# Fitting a minibinder to the helices of a Bacillota metal-binding protein

This site posed a problem of mixed chemistry. Its helices offered leucine, isoleucine and tyrosine side chains to cover, but among and beside them lay carboxylates, a glutamine and backbone groups that need partners once water is displaced. The target was a metal-binding protein from unclassified Bacillota, possibly just one domain of it, and the binder had 77 residues.

Target sequence: MEIFLPDLKVRAGEAASYIFNEKLSECYDDFPDGGNLKLDVSACYRGNSVMISGSLEVEAPAVCSRCLTTFTHYFASEFSDVFTVSKSVPDEETAYALALEIAETMTVKGDYLYLDEYIRQMIILAQEYSPLCRPDCKGICAGCGADLNYESCRCKEKEQAVDVRLLKLKEFGLDN

Starting binder: MARVVRVRVVAGDRPPVEIDLPEEYAEAYAELVEEGDEELKEAVLELAERAARGEISKVRMLRGLRPILRLSEEHRQ

All structures and binding changes here were computed by a model, not measured. Each round mutated the parent sequence, meaning the best design up to then. Residues belong to the binder unless marked as the target's.

## Helix 3 and strand 1

Round 1 changed Pro67 to Ala, and my read of the prediction was a large gain in affinity. Both residues sat against target Ile102 from helix 3. Proline lacks the backbone NH that a helix uses for hydrogen bonding, so alanine probably allowed a more regular helix while keeping the contact. Elsewhere, Met1 gained a backbone hydrogen bond to target Pro61, while Ser57 lost its bond to target Asp81. Ala67 was carried forward.

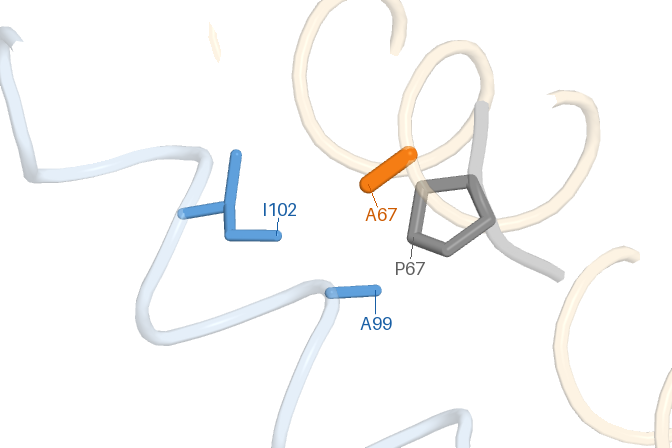
Pro67 to Ala near target Ala99 and Ile102, with the old side chain gray, the new one orange and target residues blue. Only one of the repeated predictions is pictured each time, with dashes for its possible hydrogen bonds; the text goes by what most predictions agree on, which may be fewer bonds.

Round 2 changed Val4 to Ile, which in predicted binding left the design far inferior to the parent. This strand 1 position touched target Tyr129 both before and after, so the contacts did not explain the loss. The extra carbon may have fitted poorly.

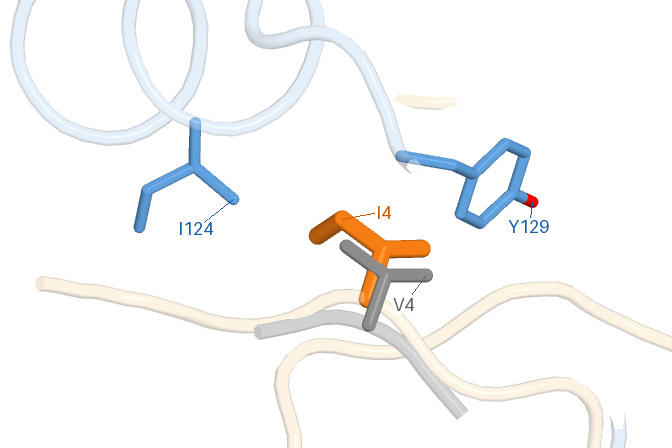
Val4 to Ile near target Ile124 and Tyr129, with the old binder overlaid on the new pose.

Round 3 changed Leu71 to Ile, which was inconsequential for modelled binding. Either isomer lay against target Ala95 and Leu98, suggesting that this part of helix 3 was indifferent to where the side chain branched. Leucine stayed.

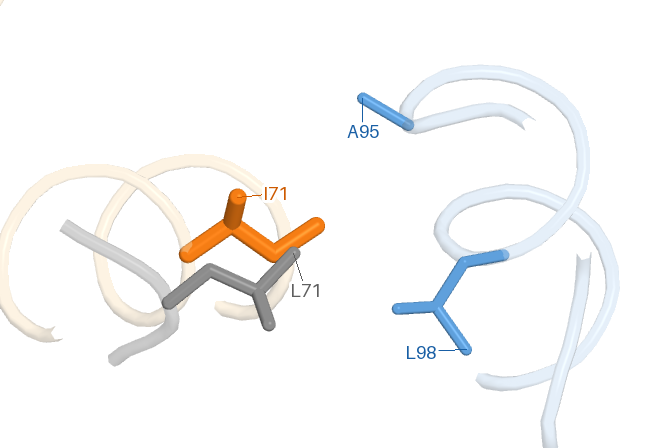
Leu71 to Ile beside target Ala95 and Leu98.

Round 4 combined Arg6 to His with Leu62 to Glu, and the model's output was severely impaired binding. Arg6 on strand 1 had only grazed target Tyr129, while Leu62 on helix 3 had rested against target Gln121 and Leu125. The mutant could not be placed reliably. Burying a carboxylate against a leucine is usually costly, but neither mutation was tested alone.

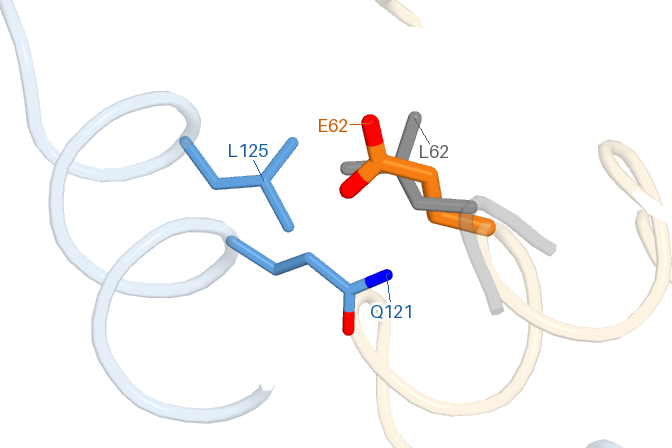
Leu62 to Glu near target Gln121 and Leu125.

## Along helix 3

Round 5 paired Lys58 to Gln with Leu71 to Ile, and per the model, binding moved neither up nor down. Gln58 kept the lysine's contact with target Leu125, Ile71 still met target Ala95 and Leu98, and Ala67 added a contact with target Ala99. The parent was unchanged.

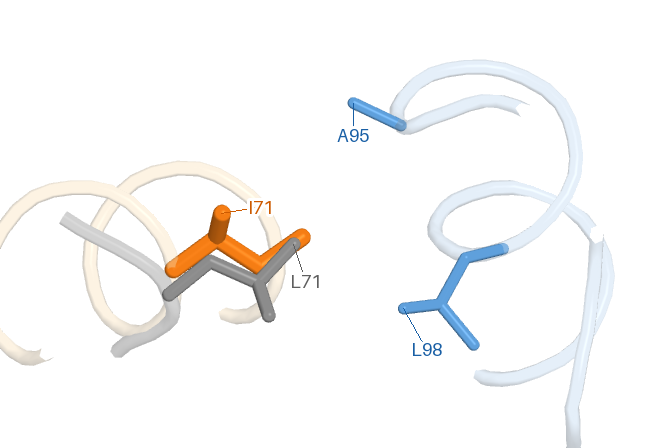
Leu71 to Ile with target Ala95 and Leu98.

Round 6 tried Lys58 to Gln alone, and predicted affinity held steady. Both side chains have methylene groups that can lie against target Leu125, so the positive charge was apparently dispensable. Lysine remained for the next round.

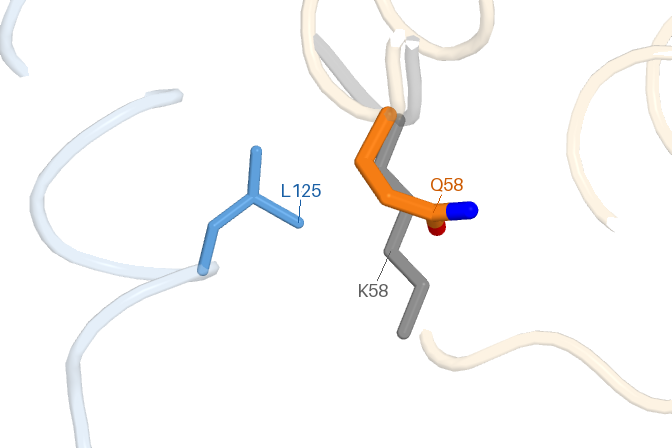
Lys58 to Gln beside target Leu125.

Round 7 combined Lys58 to Pro with Arg63 to Glu, and I read the prediction as a large loss in affinity. Lys58 had touched target Leu125. Arg63 had lain against target Phe83 and Ala103 and hydrogen-bonded to the backbone of target Ala103 and Thr105. No dependable placement emerged for the mutant. Glutamate cannot donate hydrogen bonds as arginine does, and proline may have disturbed the helix, so either could have been responsible.

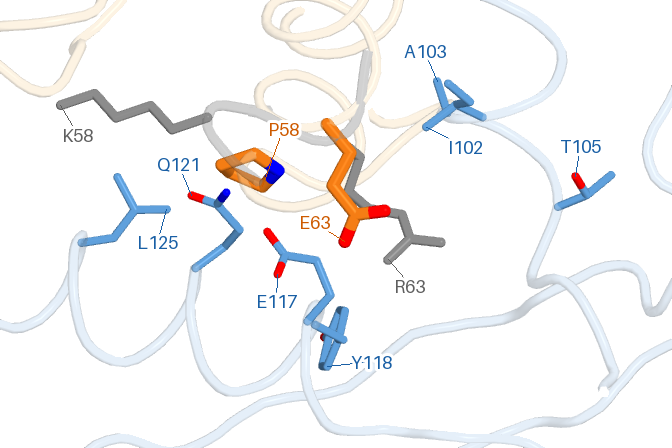
Arg63 to Glu and Lys58 to Pro near target Ala103, Thr105, Gln121 and Leu125.

## Strand 2 and the N-terminus

Round 8 changed Pro22 to Val, leaving the design on par with the parent in expected binding. Valine preserved this strand 2 position's contact with target Ile124, as one compact nonpolar residue replacing another might. Arg60 lost contact with target Phe83 and Ala103 at no apparent net cost. Proline stayed.

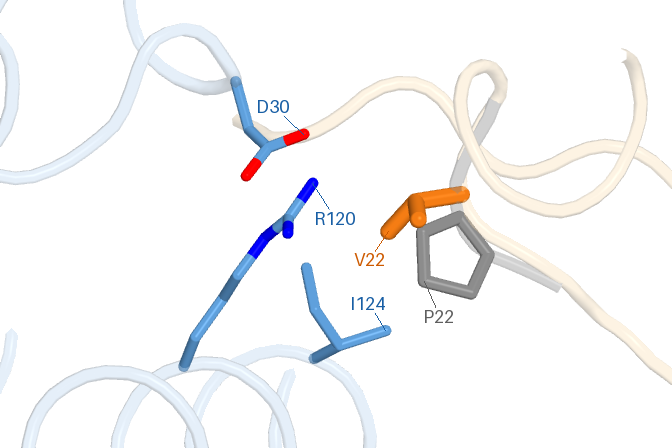
Pro22 to Val near target Asp30, Arg120 and Ile124.

Round 9 paired Ala2 to Ser with Asp20 to Asn, and this was very harmful to predicted binding. In the N-terminal loop, Ser2 kept the backbone bond to target Gln127 and added hydrogen bonds to target Asp30, but gave up alanine's contact with target Phe31. On strand 2, Asn20 only brushed target Tyr129, which Asp20 had contacted. Met1 also lost its hold on target Pro61 and His73, and Glu24 its salt bridge to target Arg120. The new bonds apparently did not cover those losses, though the blame could not be divided between the mutations.

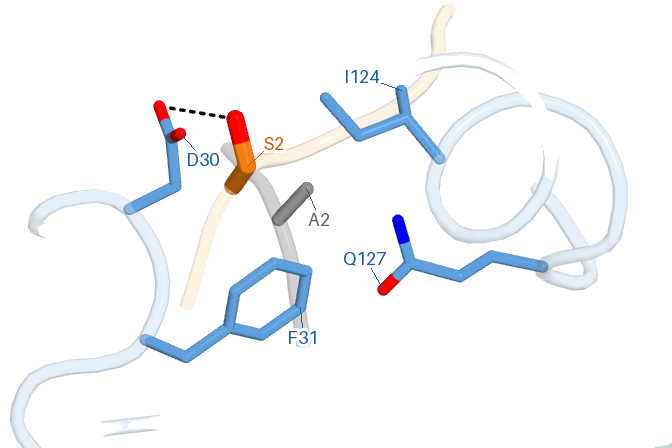
Ala2 to Ser near target Asp30, Phe31, Ile124 and Gln127.

## Helices 3 and 1

Round 10 combined Lys58 to Gln with Arg66 to Met, and the model reported improved binding. Gln58 again touched target Leu125. Arg66 had hardly reached target Glu117, whereas Met66 settled against target Gln121, which also gained a hydrogen bond from Arg63 and lost one from Tyr25.

Since Gln58 alone had made no difference, Met66 was the likelier source of the gain. It offered a flexible nonpolar surface and removed a positive charge that had sat close to target Arg120 in the starting design. Both mutations entered the parent.

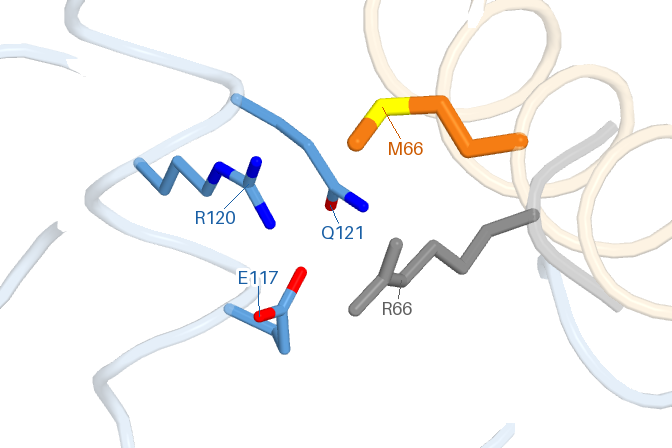
Arg66 to Met near target Glu117, Arg120 and Gln121.

Round 11 changed Glu31 to Arg on helix 1, and computed binding moved upward. Neither residue made a lasting target contact, so the cause was unclear. The charge reversal may have suited this acidic target at long range, and an unfavorable approach between Glu24 and target Asp30 did disappear. Arg31 was kept.

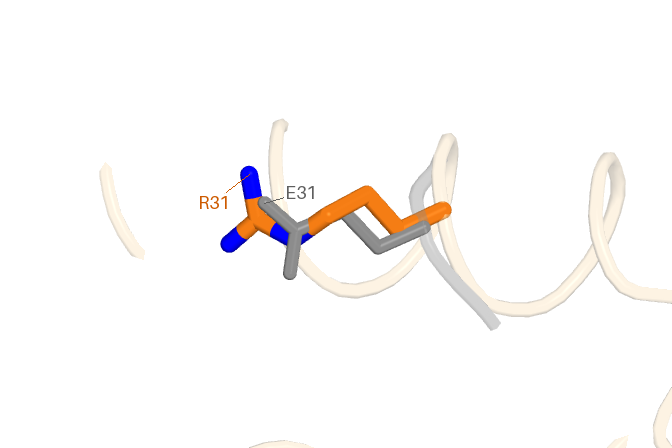
Glu31 to Arg, with no target residue near enough to show.

## The helical face and strand 1

Round 12 paired Asp20 to Arg with Arg60 to Glu, and predicted affinity went sharply down. Asp20 had been only marginally in touch with target Ile124 and Tyr129. Arg60 on helix 3 had formed a salt bridge with target Asp81 and a hydrogen bond to the backbone of target Val82. The mutant's position was unresolved. I suspected repulsion between Glu60 and target Asp81, although the pairing prevented a firm assignment.

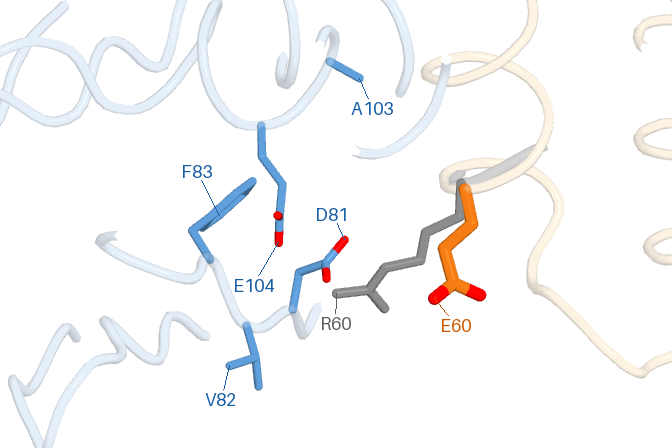
Arg60 to Glu near target Asp81, Val82, Phe83 and Ala103.

Round 13 combined Leu47 to Val with Leu62 to Tyr, and my reading of the model was a major loss in affinity. Leu47 on helix 2 had touched target Tyr96, and Leu62 had nestled among target Gln121, Ile124 and Leu125. No trustworthy complex was predicted. Valine may have been too short, tyrosine too bulky, or both.

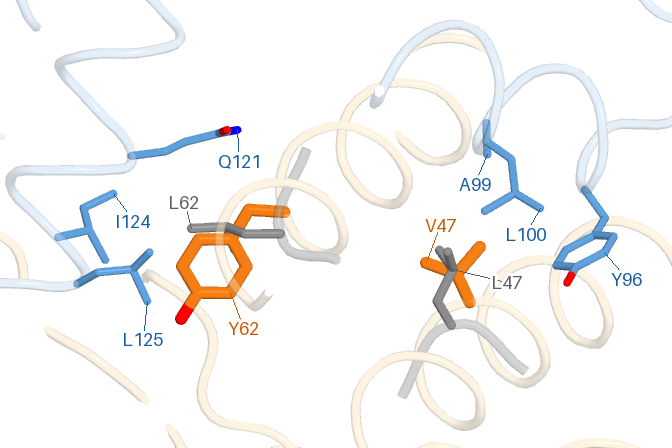
Leu62 to Tyr and Leu47 to Val near target Tyr96, Gln121, Ile124 and Leu125.

Round 14 changed only Leu62 to Ile, making the design far inferior to the parent in modelled binding. Where leucine had fitted against target Gln121, Ile124 and Leu125, the model could no longer settle on a binding mode. Isoleucine is just as large and greasy but branches nearer the backbone. Together with the glutamate and tyrosine variants, this suggested a need for leucine's particular shape.

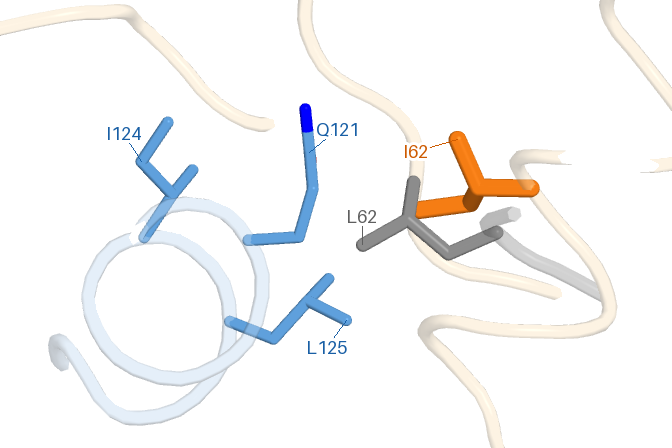
Leu62 to Ile among target Gln121, Ile124 and Leu125.

Round 15 changed Gly64 to Phe, which the model found highly detrimental to binding. The glycine on helix 3 had sat just within reach of target Ala99 and Ala103, and the mutant had no convincing placement. The helices probably approached too closely there to admit a ring.

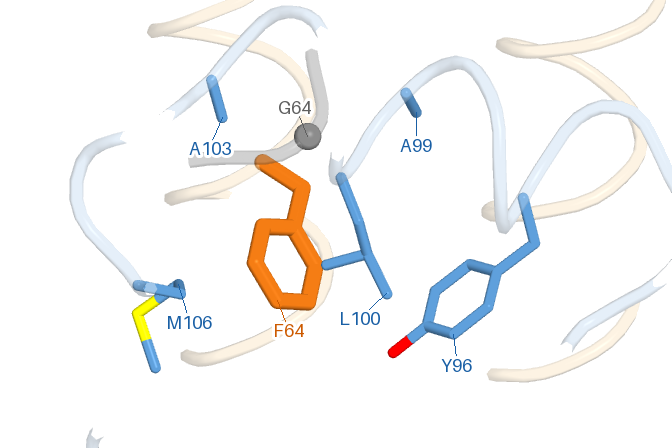
Gly64 to Phe near target Tyr96, Ala99, Leu100 and Ala103.

Round 16 changed Val4 to Ser, and the output showed badly impaired predicted binding. Valine had rested on target Ile124, which the small, polar serine scarcely reached. Met1 also lost its contacts with target Pro61, His73 and Pro131. Since isoleucine had fared poorly too, position 4 seemed to need both valine's size and its nonpolar character.

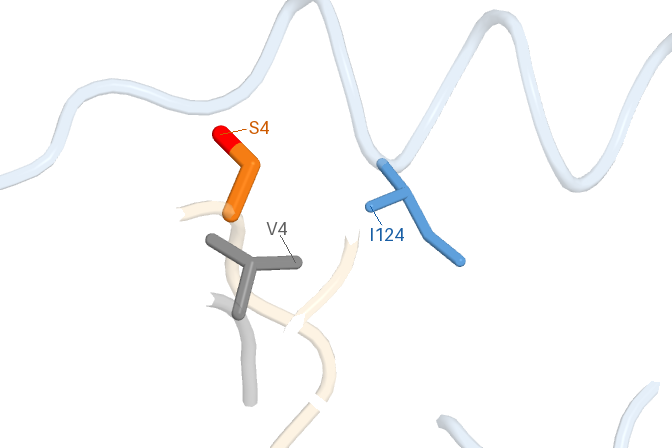
Val4 to Ser near target Ile124, with the old binder overlaid on the new pose.

Round 17 changed Arg63 to Ala, and per the model, binding moved steeply downward. Arginine had hydrogen-bonded to target Gln121 and the backbone of target Ile102, Ala103 and Thr105, while lying against target Phe83. Alanine made only glancing contacts, the binder shifted, and Met1 lost its bond to target Pro61. Arg63 therefore looked like an anchor for the whole pose, consistent with round 7.

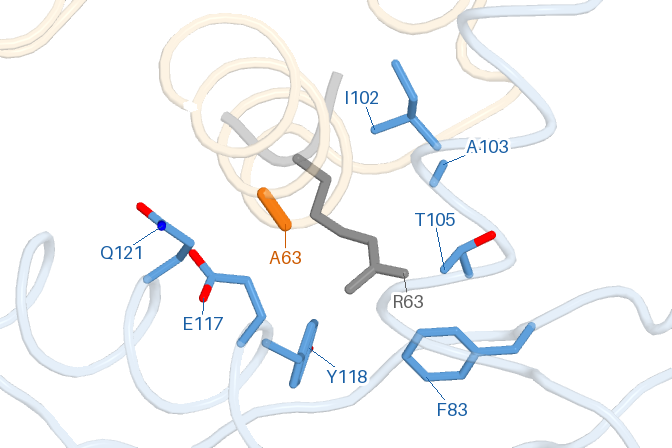
Arg63 to Ala near target Phe83, Ile102, Ala103, Thr105 and Gln121.

## What this target wants from a binder

The best design came from round 11 and carried Arg31, Gln58, Met66 and Ala67. It was predicted to bind far better than the start, with a confidently modelled interface.

Final binder: MARVVRVRVVAGDRPPVEIDLPEEYAEAYARLVEEGDEELKEAVLELAERAARGEISQVRMLRGLMAILRLSEEHRQ

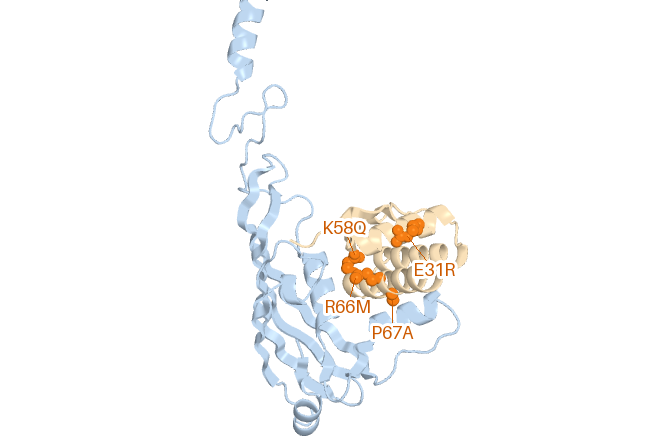
The final complex, with the target pale blue, the binder pale orange and the side chains that differ from the start as orange spheres.

The predictions favored an interface built around helix 3. That meant leucine at 62 against target Ile124 and Leu125, arginine at 63 bonding to the target backbone, glycine at 64 and alanine at 67. With less direct evidence, they favored arginine at 60 opposite target Asp81 and methionine at 66 beside target Gln121. Outside that helix, they preferred valine at 4 and arginine at 31. Positions 22, 58 and 71 tolerated conservative swaps.

The changes to avoid, according to the model, were reshaping Leu62 or Val4, truncating Arg63, and adding bulk at 64 or proline at 67. Paired mutations also cautioned against acidic residues at 60, 62 and 63.